The target is a bacterial plasmid stabilization protein, or possibly one domain of it: MKVKIDKSFEKDTKKVKDKKLLAKVADVIEQVQSSENNRGIKNLKKLKGSHNCYRIRVGEYRIGIIIEGEMVEFIRFLPRKNVYDQFP

The starting binder is a nanobody (VHH) of 125 residues: EVQLVESGGGVVQPGGSLRLSCAASGFIIMYSKVYWYRQAAGIERELIASIGLGDDTNYVDSVKGRFTISRDNSENTMYLQMNSLRAEDTGLYYCAKKPRSKGRPSVGPEDMDYWGQGTLVTVSS

A model of the two together, with the target as the first chain:
């Protein structure tokens, strides 16, 4: 699938000092790029109340994404407790 | 498909400067570890610099203080700013990437799966 990195996602990940966590984020991005469709994306869940909004679980964090066709936009990287309030 | 394309090589005098570019496609450079190597005639490729996650940069001693690695996420491009160039800096300059992985910390040329074609730097008076 095609991947686009939003400026907000870039800002969220730049705050992270834990390089092991950043490596997991990098692994997710590559896994999404190599996937043919949504079913190939691990730890994916659709969010209620928002069109085409999903999250990917990464430990205690969540990656907020928008999926339209073959395009996946990475929007936010937030603690689990914050994703439902701050994403979209 | 992963591709790396170097540019910016040329001929300069000792003490001069050059800026090399490595344009990447098929992966997101900001979320990868990427490397600069060089190869002088008759010598194996040697690592000179790397930039990784969180802008973690490393340099070999022979280029510290003279070379600066950086990247531009909007252009998906890595750079090598080379200052105070010396005759021994002459060679082919390559950018490289390791395979996707949880991997090995080793950074020899045999550990890289993706290479550019190289850009020639000649330092001569």
């Amino acid at each position: 699938m095609k991947v686009k990195i939003d400026k907000s996602f870039e800002k969220d990940t730049k705050k992270v000092k834990d390089k092991k966590l950043l490596a997991k984020v990098a692994d997710v991005i590559e896994q999404v790029q190599s996937s043919e469709n949504n079913r190939g994306i691990k730890n994916l869940k659709k969010l209620k109340g928002s069109h085409n909004c999903y999250r990917i679980r990464v430990g205690e964090y969540r990656i907020g994404i928008i999926i339209e066709g073959e395009m996946v936009e990475f929007i936010r990287f937030l603690p689990r407790k914050n994703v439902y309030d701050q994403f979209p | 498909e992963v591709q790396l394309v170097e540019s910016g090589g040329g001929v300069v005098q000792p003490g001069g400067s050059l800026r090399l570019s490595c344009a990447a496609s098929g992966f997101i450079i900001m979320y990868s570890k990427v490397y600069w190597y060089r190869q002088a005639a008759g010598i194996e490729r040697e690592l000179i610099a790397s930039i990784g996650l969180g802008d973690d940069t490393n340099y070999v001693d022979s280029v510290k203080g003279r070379f600066t690695i950086s990247r531009d996420n909007s252009e998906n491009t890595m750079y090598l700013q080379m200052n105070s160039l010396r005759a021994e800096d002459t060679g082919l300059y390559y950018c490289a990437k390791k395979p996707r992985s949880k991997g090995r910390p080793s950074v020899g040329p045999e550990d890289m799966d993706y290479w550019g074609q190289g850009t020639l730097v000649t330092v001569s008076s």

The site is a mostly helical surface running from target F9 to S34, with I5 on a neighboring strand. In CDR1, binder Y31 lies against target I5, F9, T13, V25, A26 and I29 and hydrogen bonds to T13. In CDR2, binder L53 covers target L22, A23 and A26, while binder D56 pairs with target K19. In CDR3, binder K97 and R100 form salt bridges with target E30.

Numbering is sequential along each chain rather than by an antibody scheme, and all mutations are in the binder. Every complex here is a computed model, and the binding outcomes are predicted from those models, not measured.

The first mutant changes Y to V at position 31 and R to F at position 100, and predicted affinity is far lower than for the starting design. No reliable complex emerges, so the new contacts are unknown. Valine probably cannot span the patch that tyrosine covers, and phenylalanine has no charge to pair with target E30.

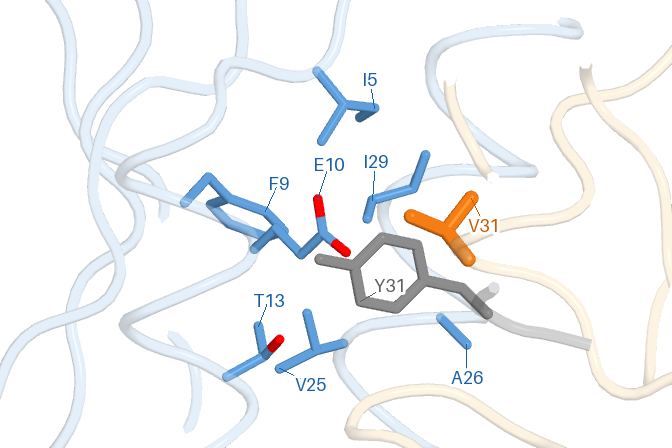
Y to V at position 31, with the old side chain gray, the new one orange, and target residues including F9, T13 and I29 blue. Dashes in these pictures mark polar contacts in a single prediction; the text counts only contacts that most of the models share.

Changing G to E at position 26, M to G at position 30 and S to N at position 32 leaves predicted affinity about the same. Position 30 gives up its contacts with target E10 and K14, and binder L53 leaves target A26, while binder N73 settles against target E10. Positions 26 and 32 have little contact before or after. The methionine appears dispensable in this combination, and the starting design remains the current lead.

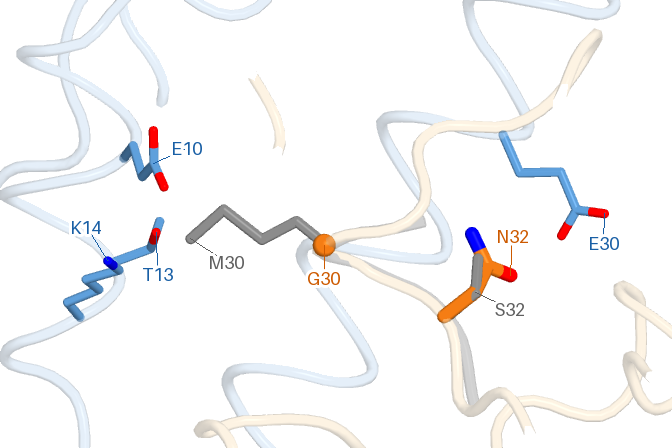
M to G at position 30 and S to N at position 32, with target E10, K14 and E30.

Together, G to M at position 54 and G to K at position 103 are predicted to boost binding. Glycine 54 only grazes target L22, whereas methionine rests against K17, K19 and L22. Its flexible, nonpolar side chain plausibly suits the leucine and the hydrocarbon stems of the lysines. Binder K103 makes no stable contact here, and binder R100 gains a backbone hydrogen bond to target E30. The contacts point toward M54, though neither mutation is tested alone. Both are carried forward in the current lead.

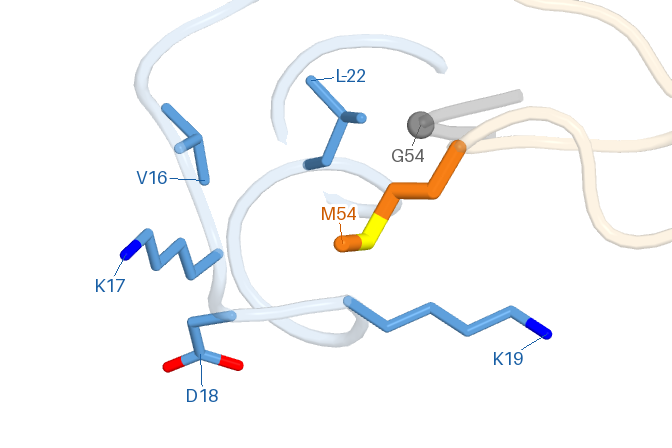
G to M at position 54, with target K17, K19 and L22.

With Y to L at position 31, D to E at position 56 and R to L at position 100, predicted affinity is far lower. The mutant cannot be placed on the target with confidence. In the current lead, R100 lies along target A26, D27 and E30, forms a salt bridge with D27 and hydrogen bonds to the backbone of A23. Leucine side chains can supply neither these polar bonds nor the one from Y31 to target T13, which may explain the drop.

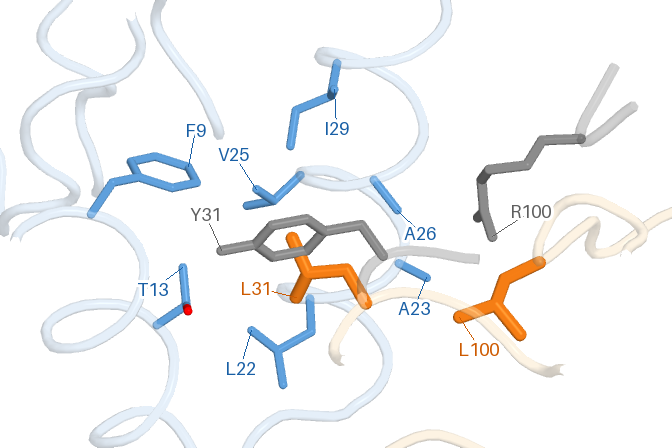
Y to L at position 31 and R to L at position 100, with target F9, T13, A23 and A26.

A mutant combining M to E at position 54, R to P at position 100 and V to D at position 107 is predicted to diminish binding. Glutamate 54 touches only target L22 and forms no salt bridge with the nearby lysines, so opposite charge does not guarantee pairing. Proline keeps contact with target E30 but loses the arginine's bonds. Position 107 has no lasting contact either way.

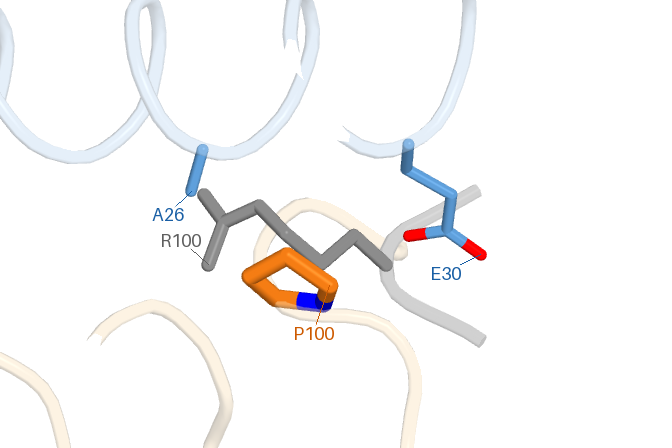
R to P at position 100, with target A26 and E30 and the old binder laid onto the new pose.

F to Q at position 27, Y to M at position 31 and D to E at position 56 give much lower predicted affinity. Methionine contacts target T13, L22, V25 and A26, but loses I5, F9, I29 and the hydrogen bond. Glutamate 56 keeps the negative charge yet no longer pairs with target K19, and the bridge from binder K97 to target E30 also goes. Position 27 still just brushes target Q33. New contacts from binder I28 and M30 apparently do not compensate.

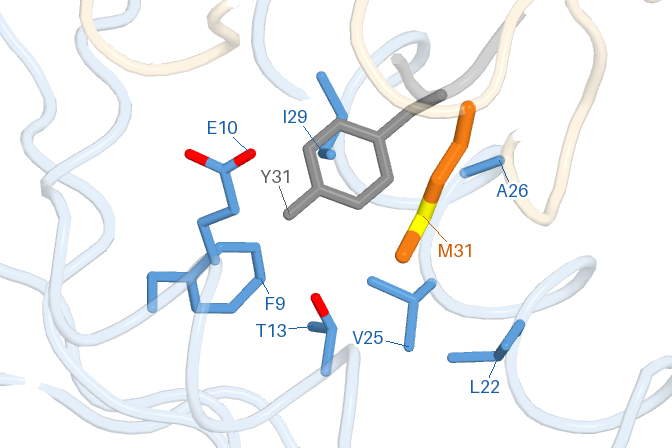
Y to M at position 31, with target F9, T13, L22 and I29.

For Y to Q at position 31, R to L at position 100 and S to Y at position 101, predicted affinity is again far lower. There is no dependable model of the new contacts. Glutamine can hydrogen bond but lacks a broad ring to cover target F9 and I29, and leucine cannot pair with target D27, so both may contribute.

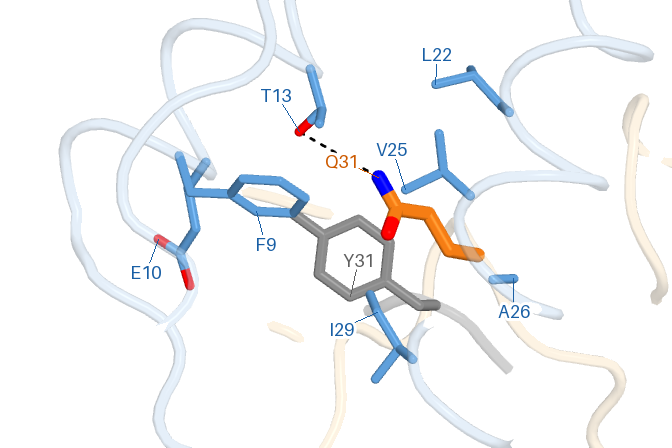
Y to Q at position 31, with target F9, T13 and I29.

Mutating I to L at position 28 and R to I at position 100 lowers predicted affinity. Leucine preserves the contact with target I5, but the short, branched isoleucine only skims A23, A26, D27 and E30. Binder M30 also loses target K14. The missing reach and polar bonds of the arginine are the likeliest cause.

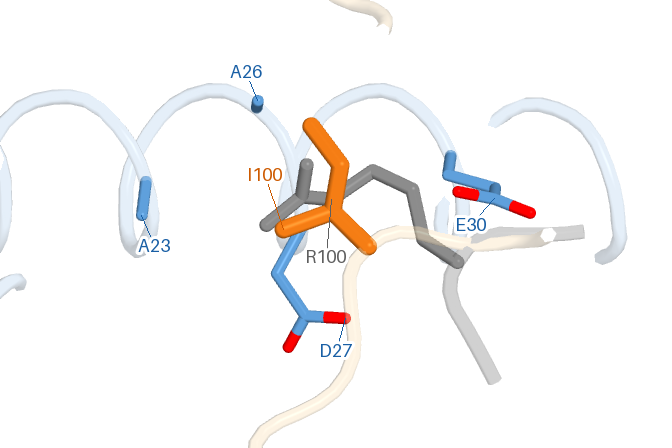
R to I at position 100, with target A23, A26, D27 and E30.

The combination of D to N at position 56, R to K at position 100 and S to P at position 101 is predicted to diminish binding. Neutral asparagine loses the salt bridge to target K19, and proline makes no persistent contact. Lysine keeps the positive charge but only grazes target E30 and S34. This suggests that arginine's flat guanidinium group, which can donate hydrogen bonds in several directions, matters beyond its charge.

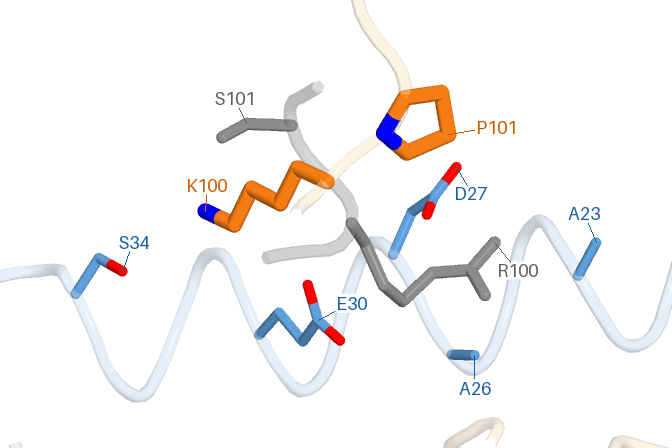
R to K at position 100 and S to P at position 101, with target D27, E30 and S34.

With L to I at position 53, M to G at position 54 and D to V at position 56, predicted affinity is lower. Isoleucine loses target A23, glycine gives up nearly all the methionine's contact, and valine touches target K19 without a salt bridge. Binder R100 also loses its bond to target A23 and its packing against A26 and D27, while gaining Q31. Changes in CDR2 thus seem to affect how CDR3 sits.

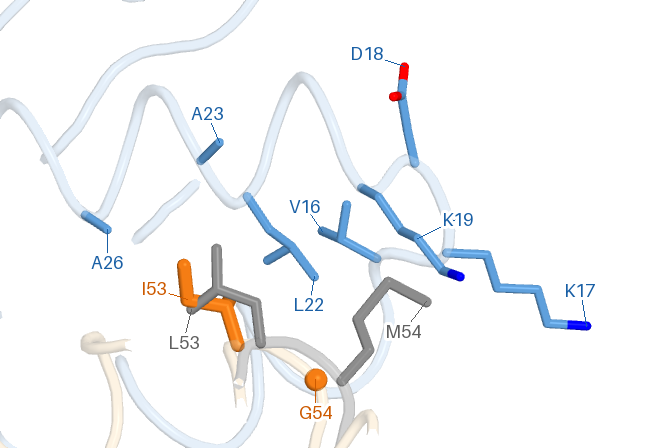
L to I at position 53 and M to G at position 54, with target K19, L22, A23 and A26.

Y to H at position 31, paired with D to Q at position 56, is predicted to diminish binding sharply. The modeled complex is too uncertain to interpret. Histidine is aromatic, but smaller and more polar than tyrosine, and probably a poor match for this largely nonpolar patch. Other mutants lose the bridge to target K19 and still dock, which casts suspicion on position 31.

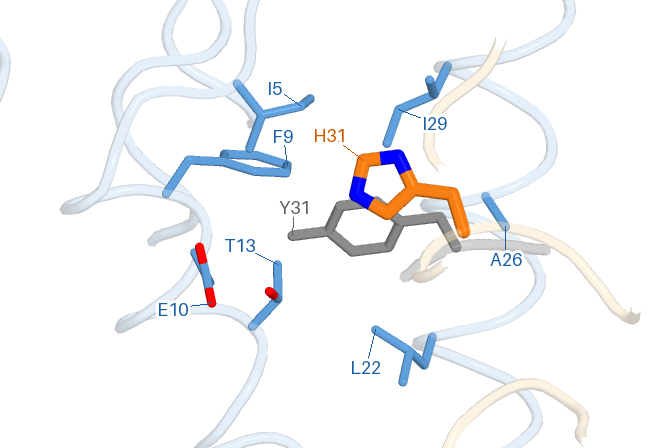
Y to H at position 31, laid onto the earlier design's pose, with target I5, F9, T13 and I29.

A mutant with P to N at position 99 and G to R at position 108 has higher predicted affinity. The contacts do not explain this: position 99 only brushes target E30 before and after, and position 108 has no stable contact. A change in CDR3 shape or overall charge is possible. Both mutations join the current lead.

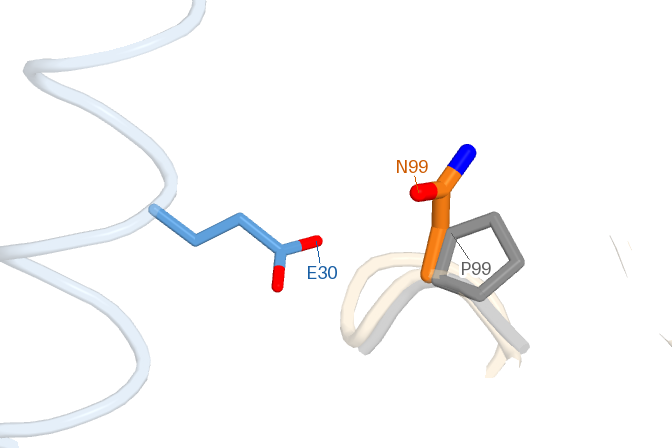
P to N at position 99, with target E30.

Changing Y to F at position 31 and R to N at position 100 gives lower predicted affinity. Phenylalanine keeps target F9, T13, A26 and I29 and adds V25, but loses I5 and, lacking a hydroxyl, the hydrogen bond to T13. Asparagine retains only the contacts with target E30. The drop is smaller than for the other mutants at position 31, consistent with a large nonpolar ring doing much of tyrosine's work.

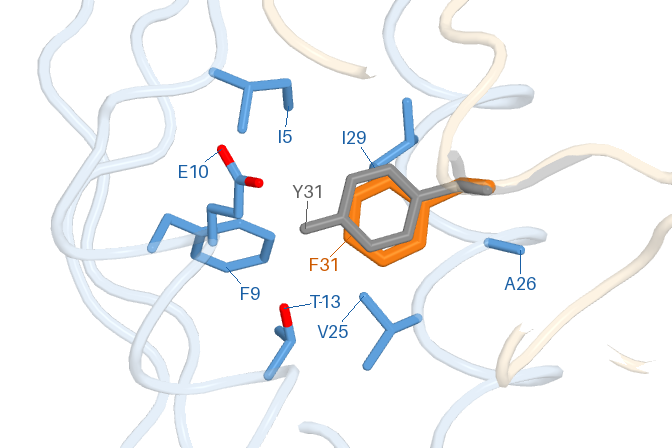
Y to F at position 31, with target I5, F9, T13 and I29.

T to I at position 57, S to L at position 101 and P to D at position 105 are together predicted to boost binding. Serine 101 hardly reaches target E30, whereas leucine lies against E30 and Q31, plausibly on their nonpolar stems. Positions 57 and 105 make no lasting contact, though indirect effects cannot be excluded. Binder R100 packs less against target D27 but keeps the salt bridge. All three mutations pass into the current lead.

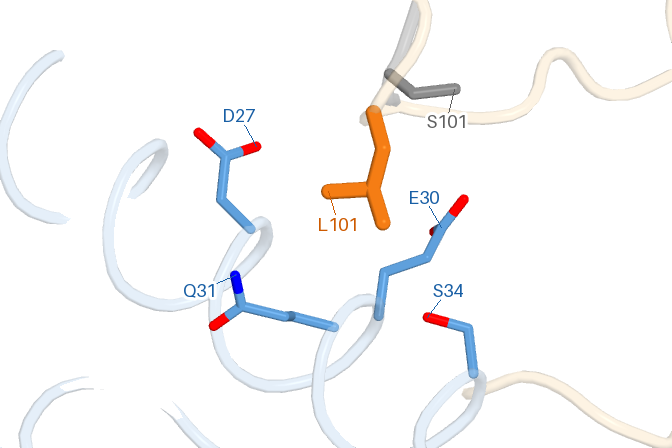
S to L at position 101, with target E30 and Q31.

With K to D at position 97 and N to G at position 99, predicted affinity is far lower. Aspartate removes the salt bridge to target E30 and may be repelled by that acidic surface. Glycine 99 has as little contact as the asparagine, but could loosen the loop. Binder M54 also loses target L22, and binder L101 loses target Q31.

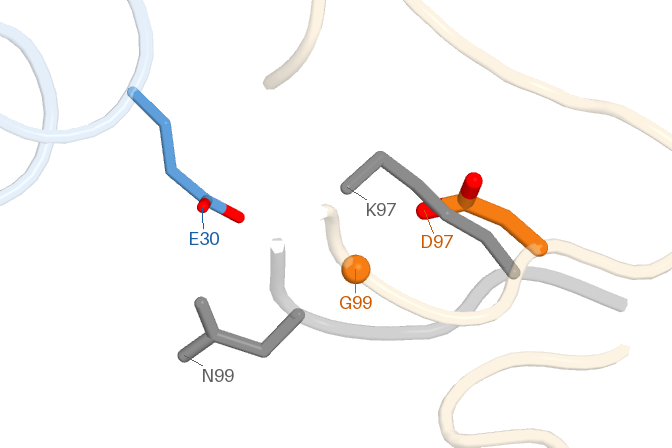
K to D at position 97 and N to G at position 99, with target E30.

Combining M to E at position 54, R to P at position 100 and L to G at position 101 is predicted to diminish binding greatly. Glutamate again keeps only target L22, proline touches target D27 and E30 without polar bonds, and glycine loses the leucine's packing. Two other interactions of the current lead vanish: the salt bridge from binder K103 to target D27, and the backbone hydrogen bond from binder G26 to target Q33. Binder R104 now pairs with D27 and binder S32 bonds to E30, but apparently this is not enough.

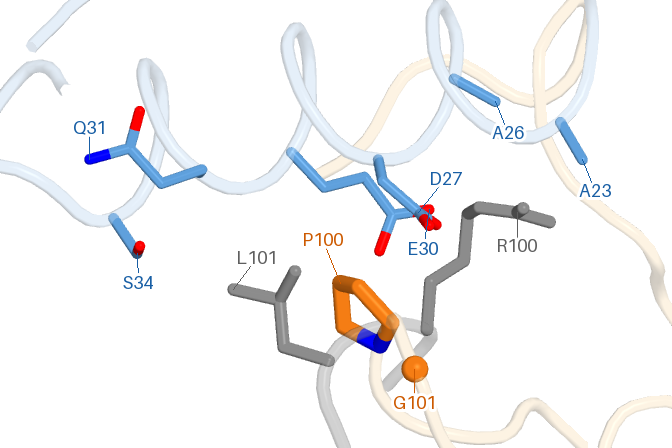
R to P at position 100 and L to G at position 101, with target D27, E30 and Q31.

For D to S at position 56, K to D at position 97 and N to H at position 99, predicted affinity is much lower. The salt bridges to target K19 and E30 both disappear, and histidine only skims E30. Binder G26, L101 and K103 lose their respective contacts with target Q33, Q31 and D27, although binder R104 picks up D27. Both mutants carrying D97 fall steeply, which implicates the charge reversal without isolating it.

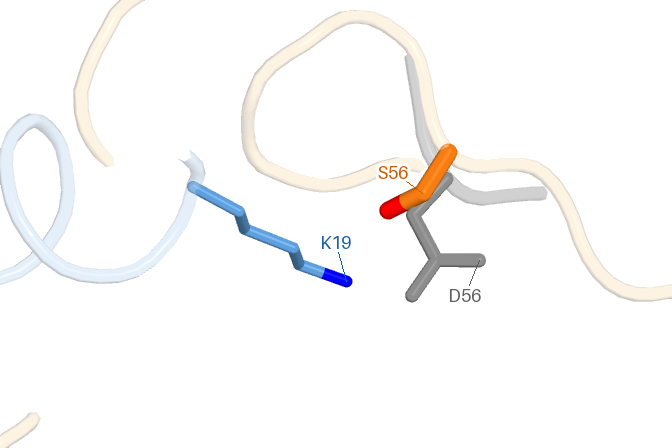
D to S at position 56, with target K19.

The best design overall carries M54, I57, N99, L101, K103, D105 and R108. Its modeled interface is confident, and its predicted affinity is far higher than that of the starting design.

Its sequence is: EVQLVESGGGVVQPGGSLRLSCAASGFIIMYSKVYWYRQAAGIERELIASIGLMDDINYVDSVKGRFTISRDNSENTMYLQMNSLRAEDTGLYYCAKKNRLKKRDSVRPEDMDYWGQGTLVTVSS

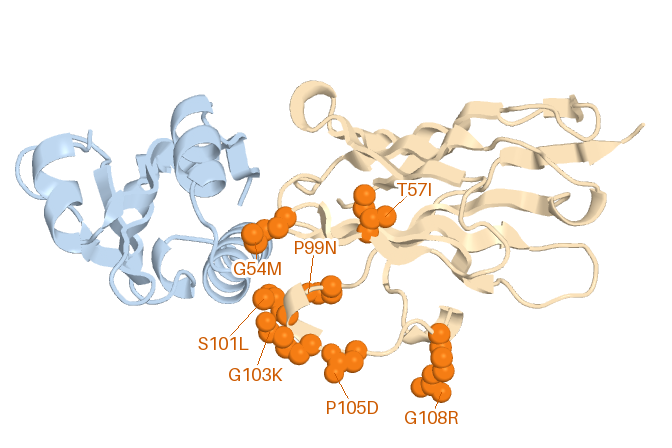
The whole final complex, with the target pale blue, the binder pale orange, and side chains that differ from the start as orange spheres.

The predictions favor a binder that covers the target's nonpolar patch and matches the charges on either side, though each preference is inferred from mutations made in groups. At binder position 31 they favor tyrosine, with its ring against target I5, F9, A26 and I29 and a hydrogen bond to T13. In CDR2 they favor nonpolar L53 and M54 around target L22, with aspartate at 56 to pair with target K19. Facing target D27 and E30, they favor a basic CDR3, with lysine at 97, arginine at 100 and support from K103, plus leucine at 101 against target E30 and Q31.

The changes to avoid, on these predictions, are smaller or nonaromatic residues at 31, glycine or glutamate at 54, loss of the aspartate at 56, a negative charge at 97, and replacement of the arginine at 100, even by lysine.